Target, ATP synthase subunit delta from Spirochaetota: MSVKLASRYAAALYQAAEEKKALKEVRHDMKKIGKLAGIRQISAYCKRTGLTIKNSEEFINQAFIPYIGNLTARTLQLLVQNGRLAVLPFLAEAYLRHEEKKSKTVRVLIEAAYKPDAGLRTLLAEKLIKRIGKKFFLEIRIIPELLGGIRISWQNRLIDLTLAERFRLFRIFLKSV

Starting binder, a 68-residue minibinder: MKKEQKEFLEYFKQAAEYLSDYEEEDENGIPIYITNGNEEIAKEIVDEIFEKNPPEGIIEFIKIYLES

Folding the sequences together gives this model.
């Protein structure tokens, strides 16, 4: 039920952000709220039983309302007024999924052992413009276990140029000789 | 307020930094989000502090993170 409710609130928030030309501001808020929702104790706090509407209002008024945009703040206020603080941990994911569908924007995941420098980020963006041919954004994740190099994925496609993959391929080659 | 609160705040600031994406836009207007490599450490720090310091710690961390 909370996932379905999150989708409804997310759709309404996206529509309002589009009409008020605040999509960047709301996306920024949703990404931060999504990070907070990934923290177990915060998610559990929002879902705990025994919270009154008044306590939930005090919580968001202290923790969220002064630090987020007006449309995001209004959405959280509506959640709480309807006794739905438990929806908050699901709101960001629902919003970002809705945004991807409506904007037809491709999420390109770039995984690297170390943060790519600015020159490499620019080069990747330029090469991906030609390859993807649609609107996209880059999400770069740092994963030291890759040892080096870069792994790029979008939709059902994968380009794996990591050192870990090179070692995997070498082990396969050695075994076949 | 005391020495314990100063240490508490420093841990929250560190966790907030580790939990923050670096955000930019390239010259073609493409949004770029770069995660911190220490994000899982941030979650562990925050969860441990919350276990020992219930709801006041949750609100204070959220404020610090959203302000950052």
């Amino acid at each position: 039920m909370s996932v379905k409710l999150a989708s409804r609130y997310a759709a309404a928030l996206y529509q309002a952000a589009e009409e008020k030309k605040a999509l960047k501001e709301v996306r920024h808020d949703m990404k931060k709220i999504g990070k907070l929702a990934g923290i177990r104790q915060i998610s559990a706090y929002c879902k705990r039983t025994g919270l009154t509407i008044k306590n939930s209002e005090e919580f968001i008024n202290q923790a969220f309302i002064p630090y987020i945009g007006n449309l995001t703040a209004r959405t959280l206020q509506l959640l709480v007024q309807n006794g739905r603080l438990a929806v908050l941990p699901f709101l960001a994911e629902a919003y970002l999924r809705h945004e991807e569908k409506k904007s037809k924007t491709v999420r390109v995941l770039i995984e690297a052992a170390y943060k790519p420098d600015a020159g490499l980020r620019t080069l990747l963006a330029e090469k991906l413009i030609k390859r993807i041919g649609k609107k996209f954004f880059l999400e770069i994740r740092i994963i030291p276990e890759l040892l080096g190099g870069i792994r790029i994925s979008w939709q059902n496609r994968l380009i794996d140029l990591t050192l870990a993959e090179r070692f995997r391929l070498f082990r396969i080659f050695l075994k076949s000789v | 307020m005391k020495k314990e609160q100063k240490e508490f705040l420093e841990y929250f600031k560190q966790a907030a930094e580790y939990l923050s994406d670096y955000e930019e836009e390239d010259e073609n207007g493409i949004p770029i989000y770069i995660t911190n490599g220490n994000e899982e450490i941030a979650k562990e720090i925050v969860d441990e502090i919350f276990e020992k310091n219930p709801p006041e710690g949750i609100i204070e961390f959220i404020k610090i993170y959203l302000e950052s």

The site has two parts. Binder residues 30–35 pair with the target strand around L138 and I140, while the binder's second and third helices cover a hydrophobic target patch (L36, I39, I42, F59, F64) bordered by K32, K35 and R40. All structures and binding changes here are computed predictions, not experimental observations.

## Step 1

Q: Is the K43->Q/I59->M variant a stronger binder?

A: No, it is predicted to be weaker. Binder Q43 trades contact with target G38 for hydrogen bonds to R40 and Q41, and binder M59 keeps isoleucine's partners. Elsewhere, packing against target I42 and Y45 thins, which may outweigh the polar gains.

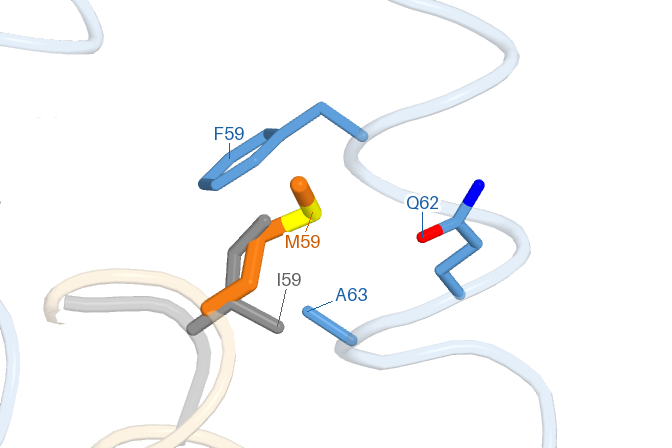
I59->M, with the old side chain gray, the new one orange, and target F59, Q62 and A63 blue. Only one of the repeated predictions is pictured each time, with dashes for its possible hydrogen bonds; the text counts only contacts that most of the models share.

## Step 2

Q: Would G37->M/F61->M be preferred over the running best?

A: No, the starting design is expected to bind far better. Binder G37 sits in a loop grazing target I142, and binder F61 covers target L36 and I39. The variant cannot be placed reliably, so its contacts offer no explanation.

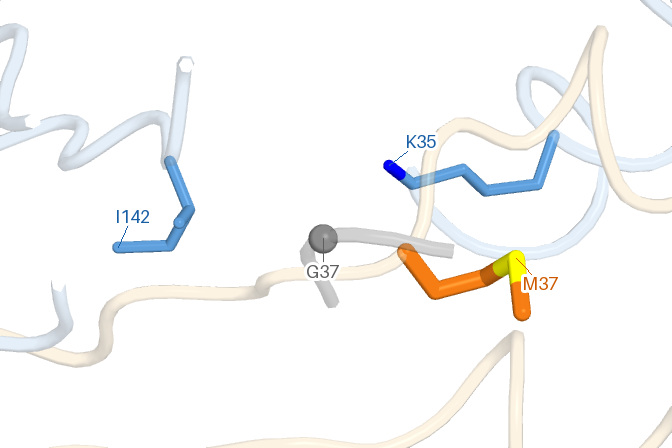
G37->M laid onto the earlier pose, with target K35 and I142.

## Step 3

Q: Does L19->F/L66->Q strengthen or weaken the complex?

A: It weakens it greatly in the model. Binder L19 lies against target K35, and binder L66 against target K32, L36, F64 and Y67. Polar glutamine may suit that largely oily pocket poorly, but the variant's position is uncertain.

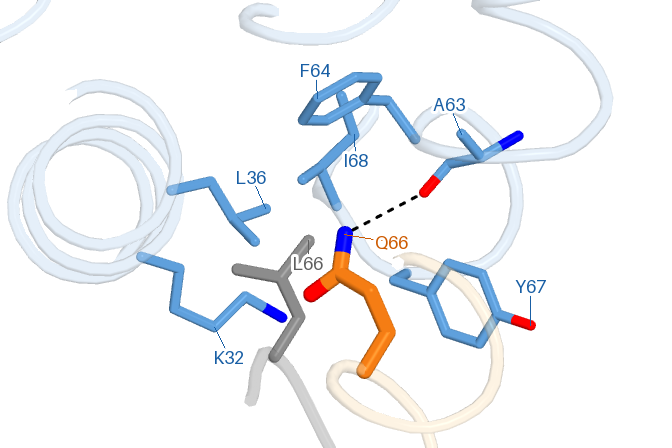
L66->Q among target K32, L36, F64 and Y67.

## Step 4

Q: What does D26->Y/K63->R do to binding?

A: It weakens predicted binding. Binder R63 adds a hydrogen bond to target Y67, while position 26 loses its faint contact with target A125. Salt bridges rearrange, and the one from binder D21 to target K35 disappears, leaving no single clear cause.

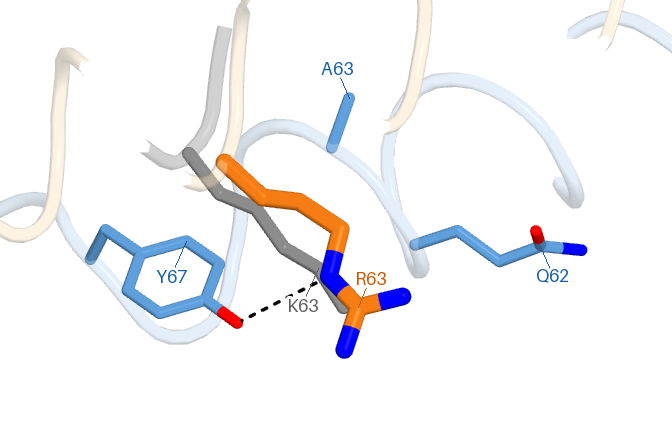
K63->R beside target Q62, A63 and Y67.

## Step 5

Q: Would you keep the D21->N/F61->M variant or drop it?

A: Drop it; modelled binding suffers badly. Asparagine removes the charge that paired with target K35, and methionine replaces the ring over target L36 and I39. Either could matter, and no dependable structure emerges.

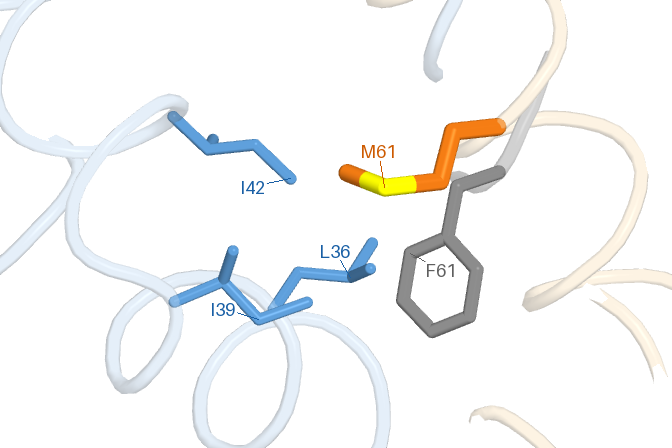
F61->M near target L36, I39 and I42.

## Step 6

Q: Is binding worse or better with P31->E/I58->M?

A: Better, by prediction, and this becomes the running best. Binder E31 exchanges proline's packing against target F137 for a salt bridge to target R27, keeping the backbone hydrogen bond to L138. In the third helix, the longer M58 reaches target Q41 and I42 as well as Y45. Either edit, or both, may account for the gain.

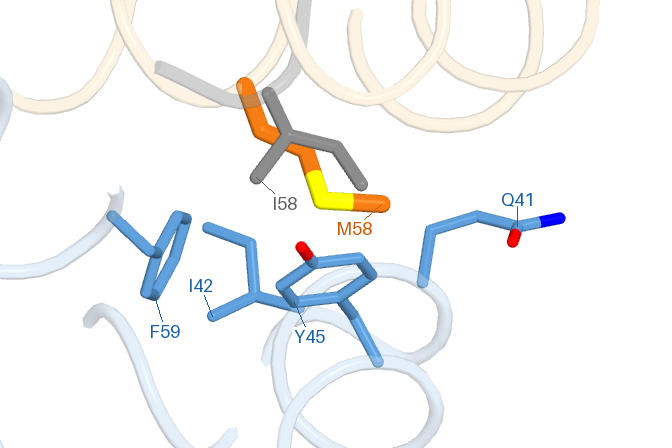
I58->M with target Q41, I42, Y45 and F59.

## Step 7

Q: Is the E25->V/V46->L variant a stronger binder?

A: Yes, it is computed to be stronger, and both edits join the running best. Binder position 25 has no lasting target contact before or after, and L46 only grazes target I39, where valine packed. Binder L19 now meets target I39, and binder I30 meets target K134, so the benefit may be indirect.

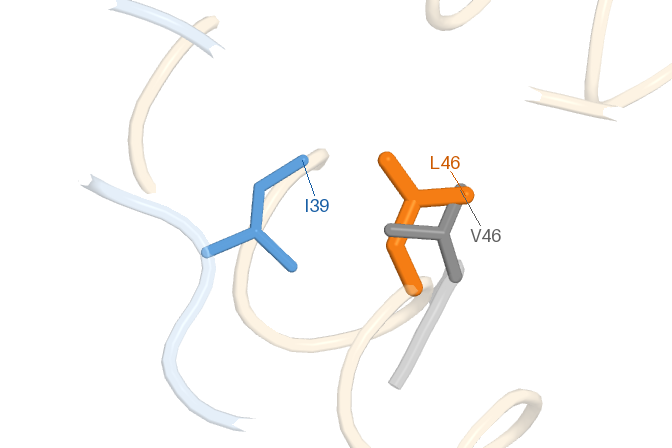
V46->L beside target I39.

## Step 8

Q: Would F50->Q/S68->I be preferred over the running best?

A: No, the running best is predicted to bind far better. Binder F50 covers target I39, Q41 and I42, while the terminal S68 bonds to target K32 through its backbone. Losing the ring seems the likelier problem, though the variant has no trustworthy placement.

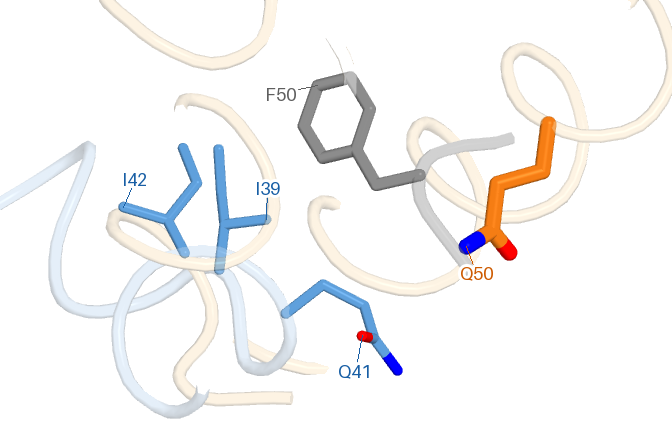
F50->Q laid onto the earlier pose, with target I39, Q41 and I42.

## Step 9

Q: Does L19->D/F50->W strengthen or weaken the complex?

A: It sharply weakens the modelled complex. Both original residues rest against target I39. A charge beside this hydrophobic residue may be costly, and tryptophan may be too bulky, but no reliable structure tests either idea.

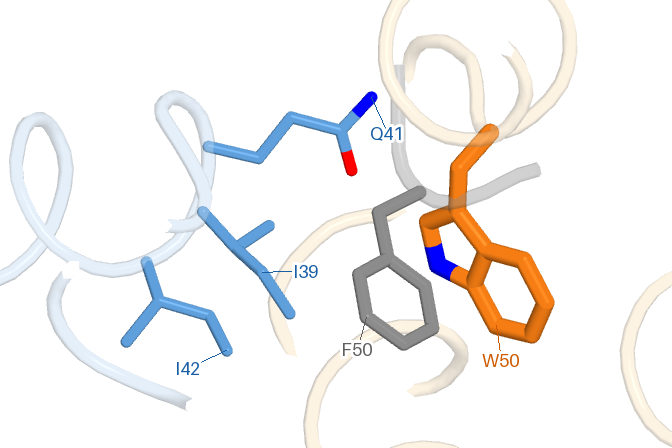
F50->W near target I39, Q41 and I42.

## Step 10

Q: What does I30->F/E31->P do to binding?

A: It greatly weakens predicted binding. The binder shifts: position 30 leaves target I129, K134 and F136, and position 31 loses its bonds to target R27 and L138. Proline allowed strand pairing in the starting design, so suspicion falls on phenylalanine or the combination.

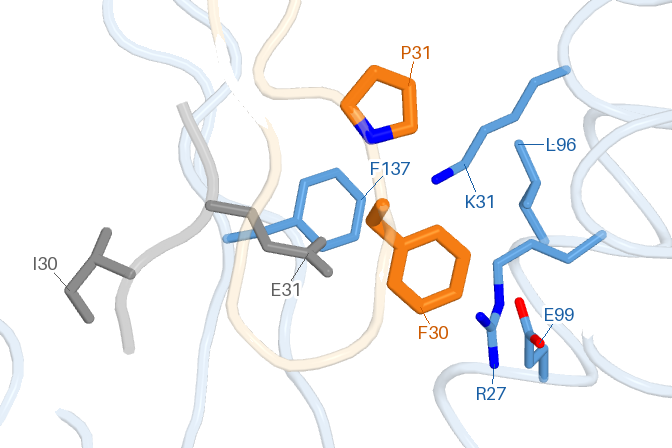
I30->F/E31->P, with the old binder laid onto the new pose near target R27, K31 and F137.

## Step 11

Q: Would you keep the E51->W/L66->Q variant or drop it?

A: Drop it; binding is expected to suffer heavily. Binder position 51 only brushes target Q41 either way. Binder Q66 gains hydrogen bonds but gives up leucine's packing against target F64 and I68, suggesting that hydrophobic contact matters more here.

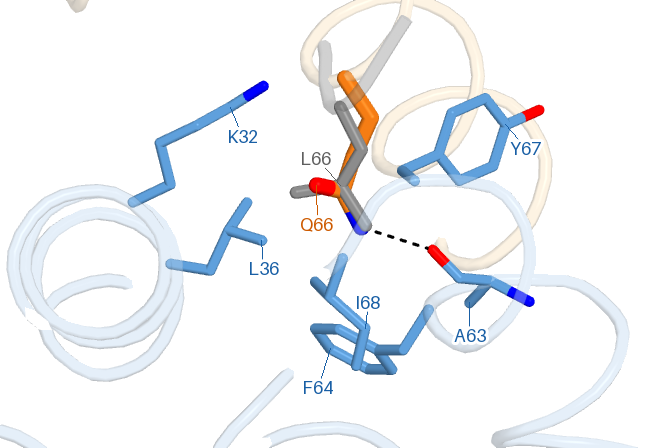
L66->Q among target K32, A63, F64, Y67 and I68.

## Step 12

Q: Is binding worse or better with Y22->A/L46->F?

A: Far worse in the model. Binder A22 loses tyrosine's slight contact with target K115 and R121, while binder F46 sits more fully against target I39. These small changes do not explain so large a fall.

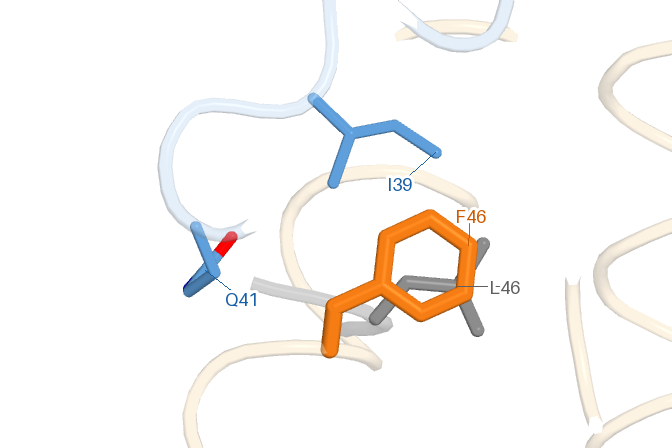
L46->F beside target I39 and Q41.

## Step 13

Q: Is the T35->Q/L66->W variant a stronger binder?

A: No, it is predicted to be weaker. Binder W66 keeps leucine's partners and adds target I33 and A63. Binder Q35, however, loses threonine's packing against target R141 and hydrogen bond to the I142 backbone, a possible cost at the strand's end.

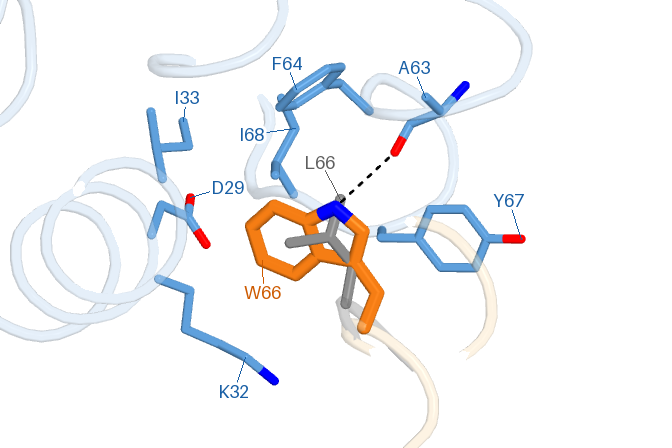
L66->W among target K32, I33, A63, F64 and Y67.

## Step 14

Q: Would E39->K/F50->Y be preferred over the running best?

A: No, computed binding strongly favors the running best. Reversing the charge at binder position 39 removes the salt bridge to target K35. Binder Y50 keeps target Q41 but leaves I39 and I42, perhaps because its hydroxyl suits them poorly.

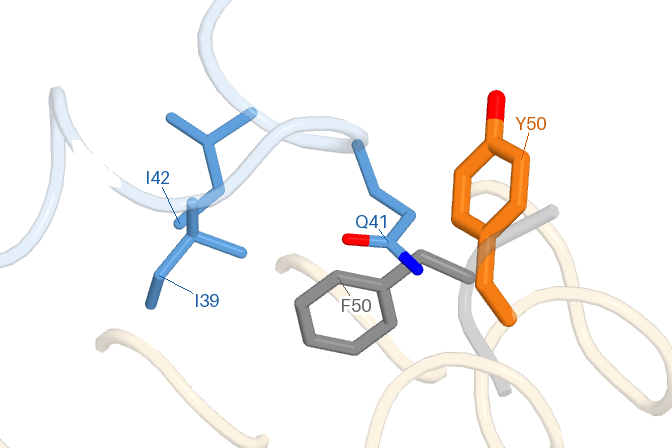
F50->Y near target I39, Q41 and I42.

## Step 15

Q: Does E51->I/F61->M strengthen or weaken the complex?

A: It is predicted to weaken it greatly. Binder I51 gains packing against target Q41, and binder M61 still meets target L36, so their contacts explain little. Every variant containing F61->M fares far worse, hinting that the ring matters, though none isolates it.

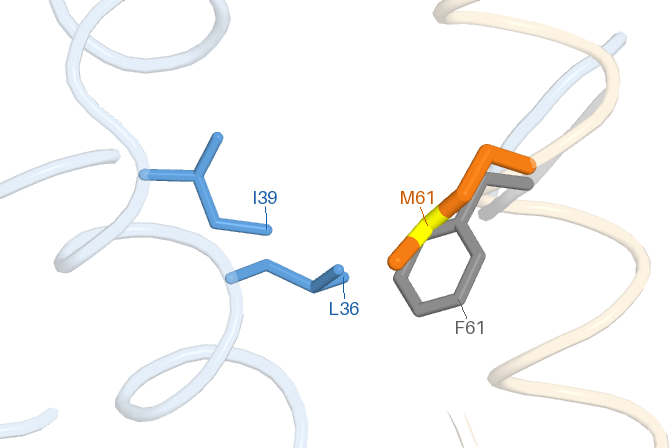
F61->M beside target L36 and I39.

## Step 16

Q: What does T35->Y/D47->L do to binding?

A: It weakens modelled binding. Binder Y35 maintains strand pairing and adds contact with target E139. Binder L47 loses aspartate's salt bridge to target R40 and hydrogen bonds to the backbone of R40 and Q41, plausibly the greater effect.

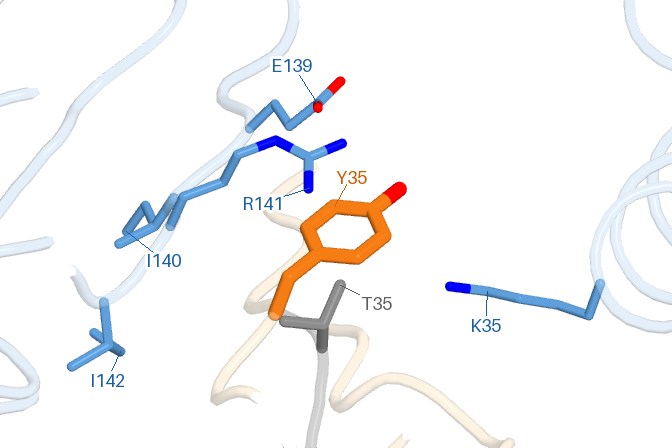
T35->Y with target E139, I140, R141 and I142.

## What the target wants

The best design comes from step 7. It carries E25->V/P31->E/V46->L/I58->M and is predicted to bind far better than the start.

Its sequence: MKKEQKEFLEYFKQAAEYLSDYEEVDENGIEIYITNGNEEIAKEILDEIFEKNPPEGMIEFIKIYLES

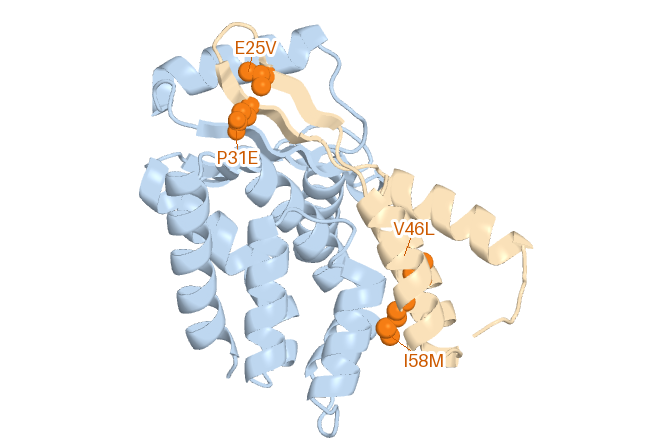
The whole final complex, target pale blue and binder pale orange, with side chains that differ from the start as orange spheres.

The predictions favor a binder strand paired with target L138 and I140, with hydrophobic side chains at binder I30, I32, Y33 and I34 and a small polar T35 at its end. Over the target's helical patch, they favor binder phenylalanines at 50 and 61, nonpolar M58, I59, I62 and L66, and aromatic Y65. Around the edges, the binder's acidic D21 and E39 pair with target K35, binder E24 with target R121, binder E31 with target R27, and binder D47 with target R40.

The predictions disfavor variants that remove acids facing target R27, K35 or R40, put polar side chains at binder 19, 50 or 66, replace either of those phenylalanines, or introduce a ring at 30 or 46. Because edits come in pairs, each single-position preference remains an inference.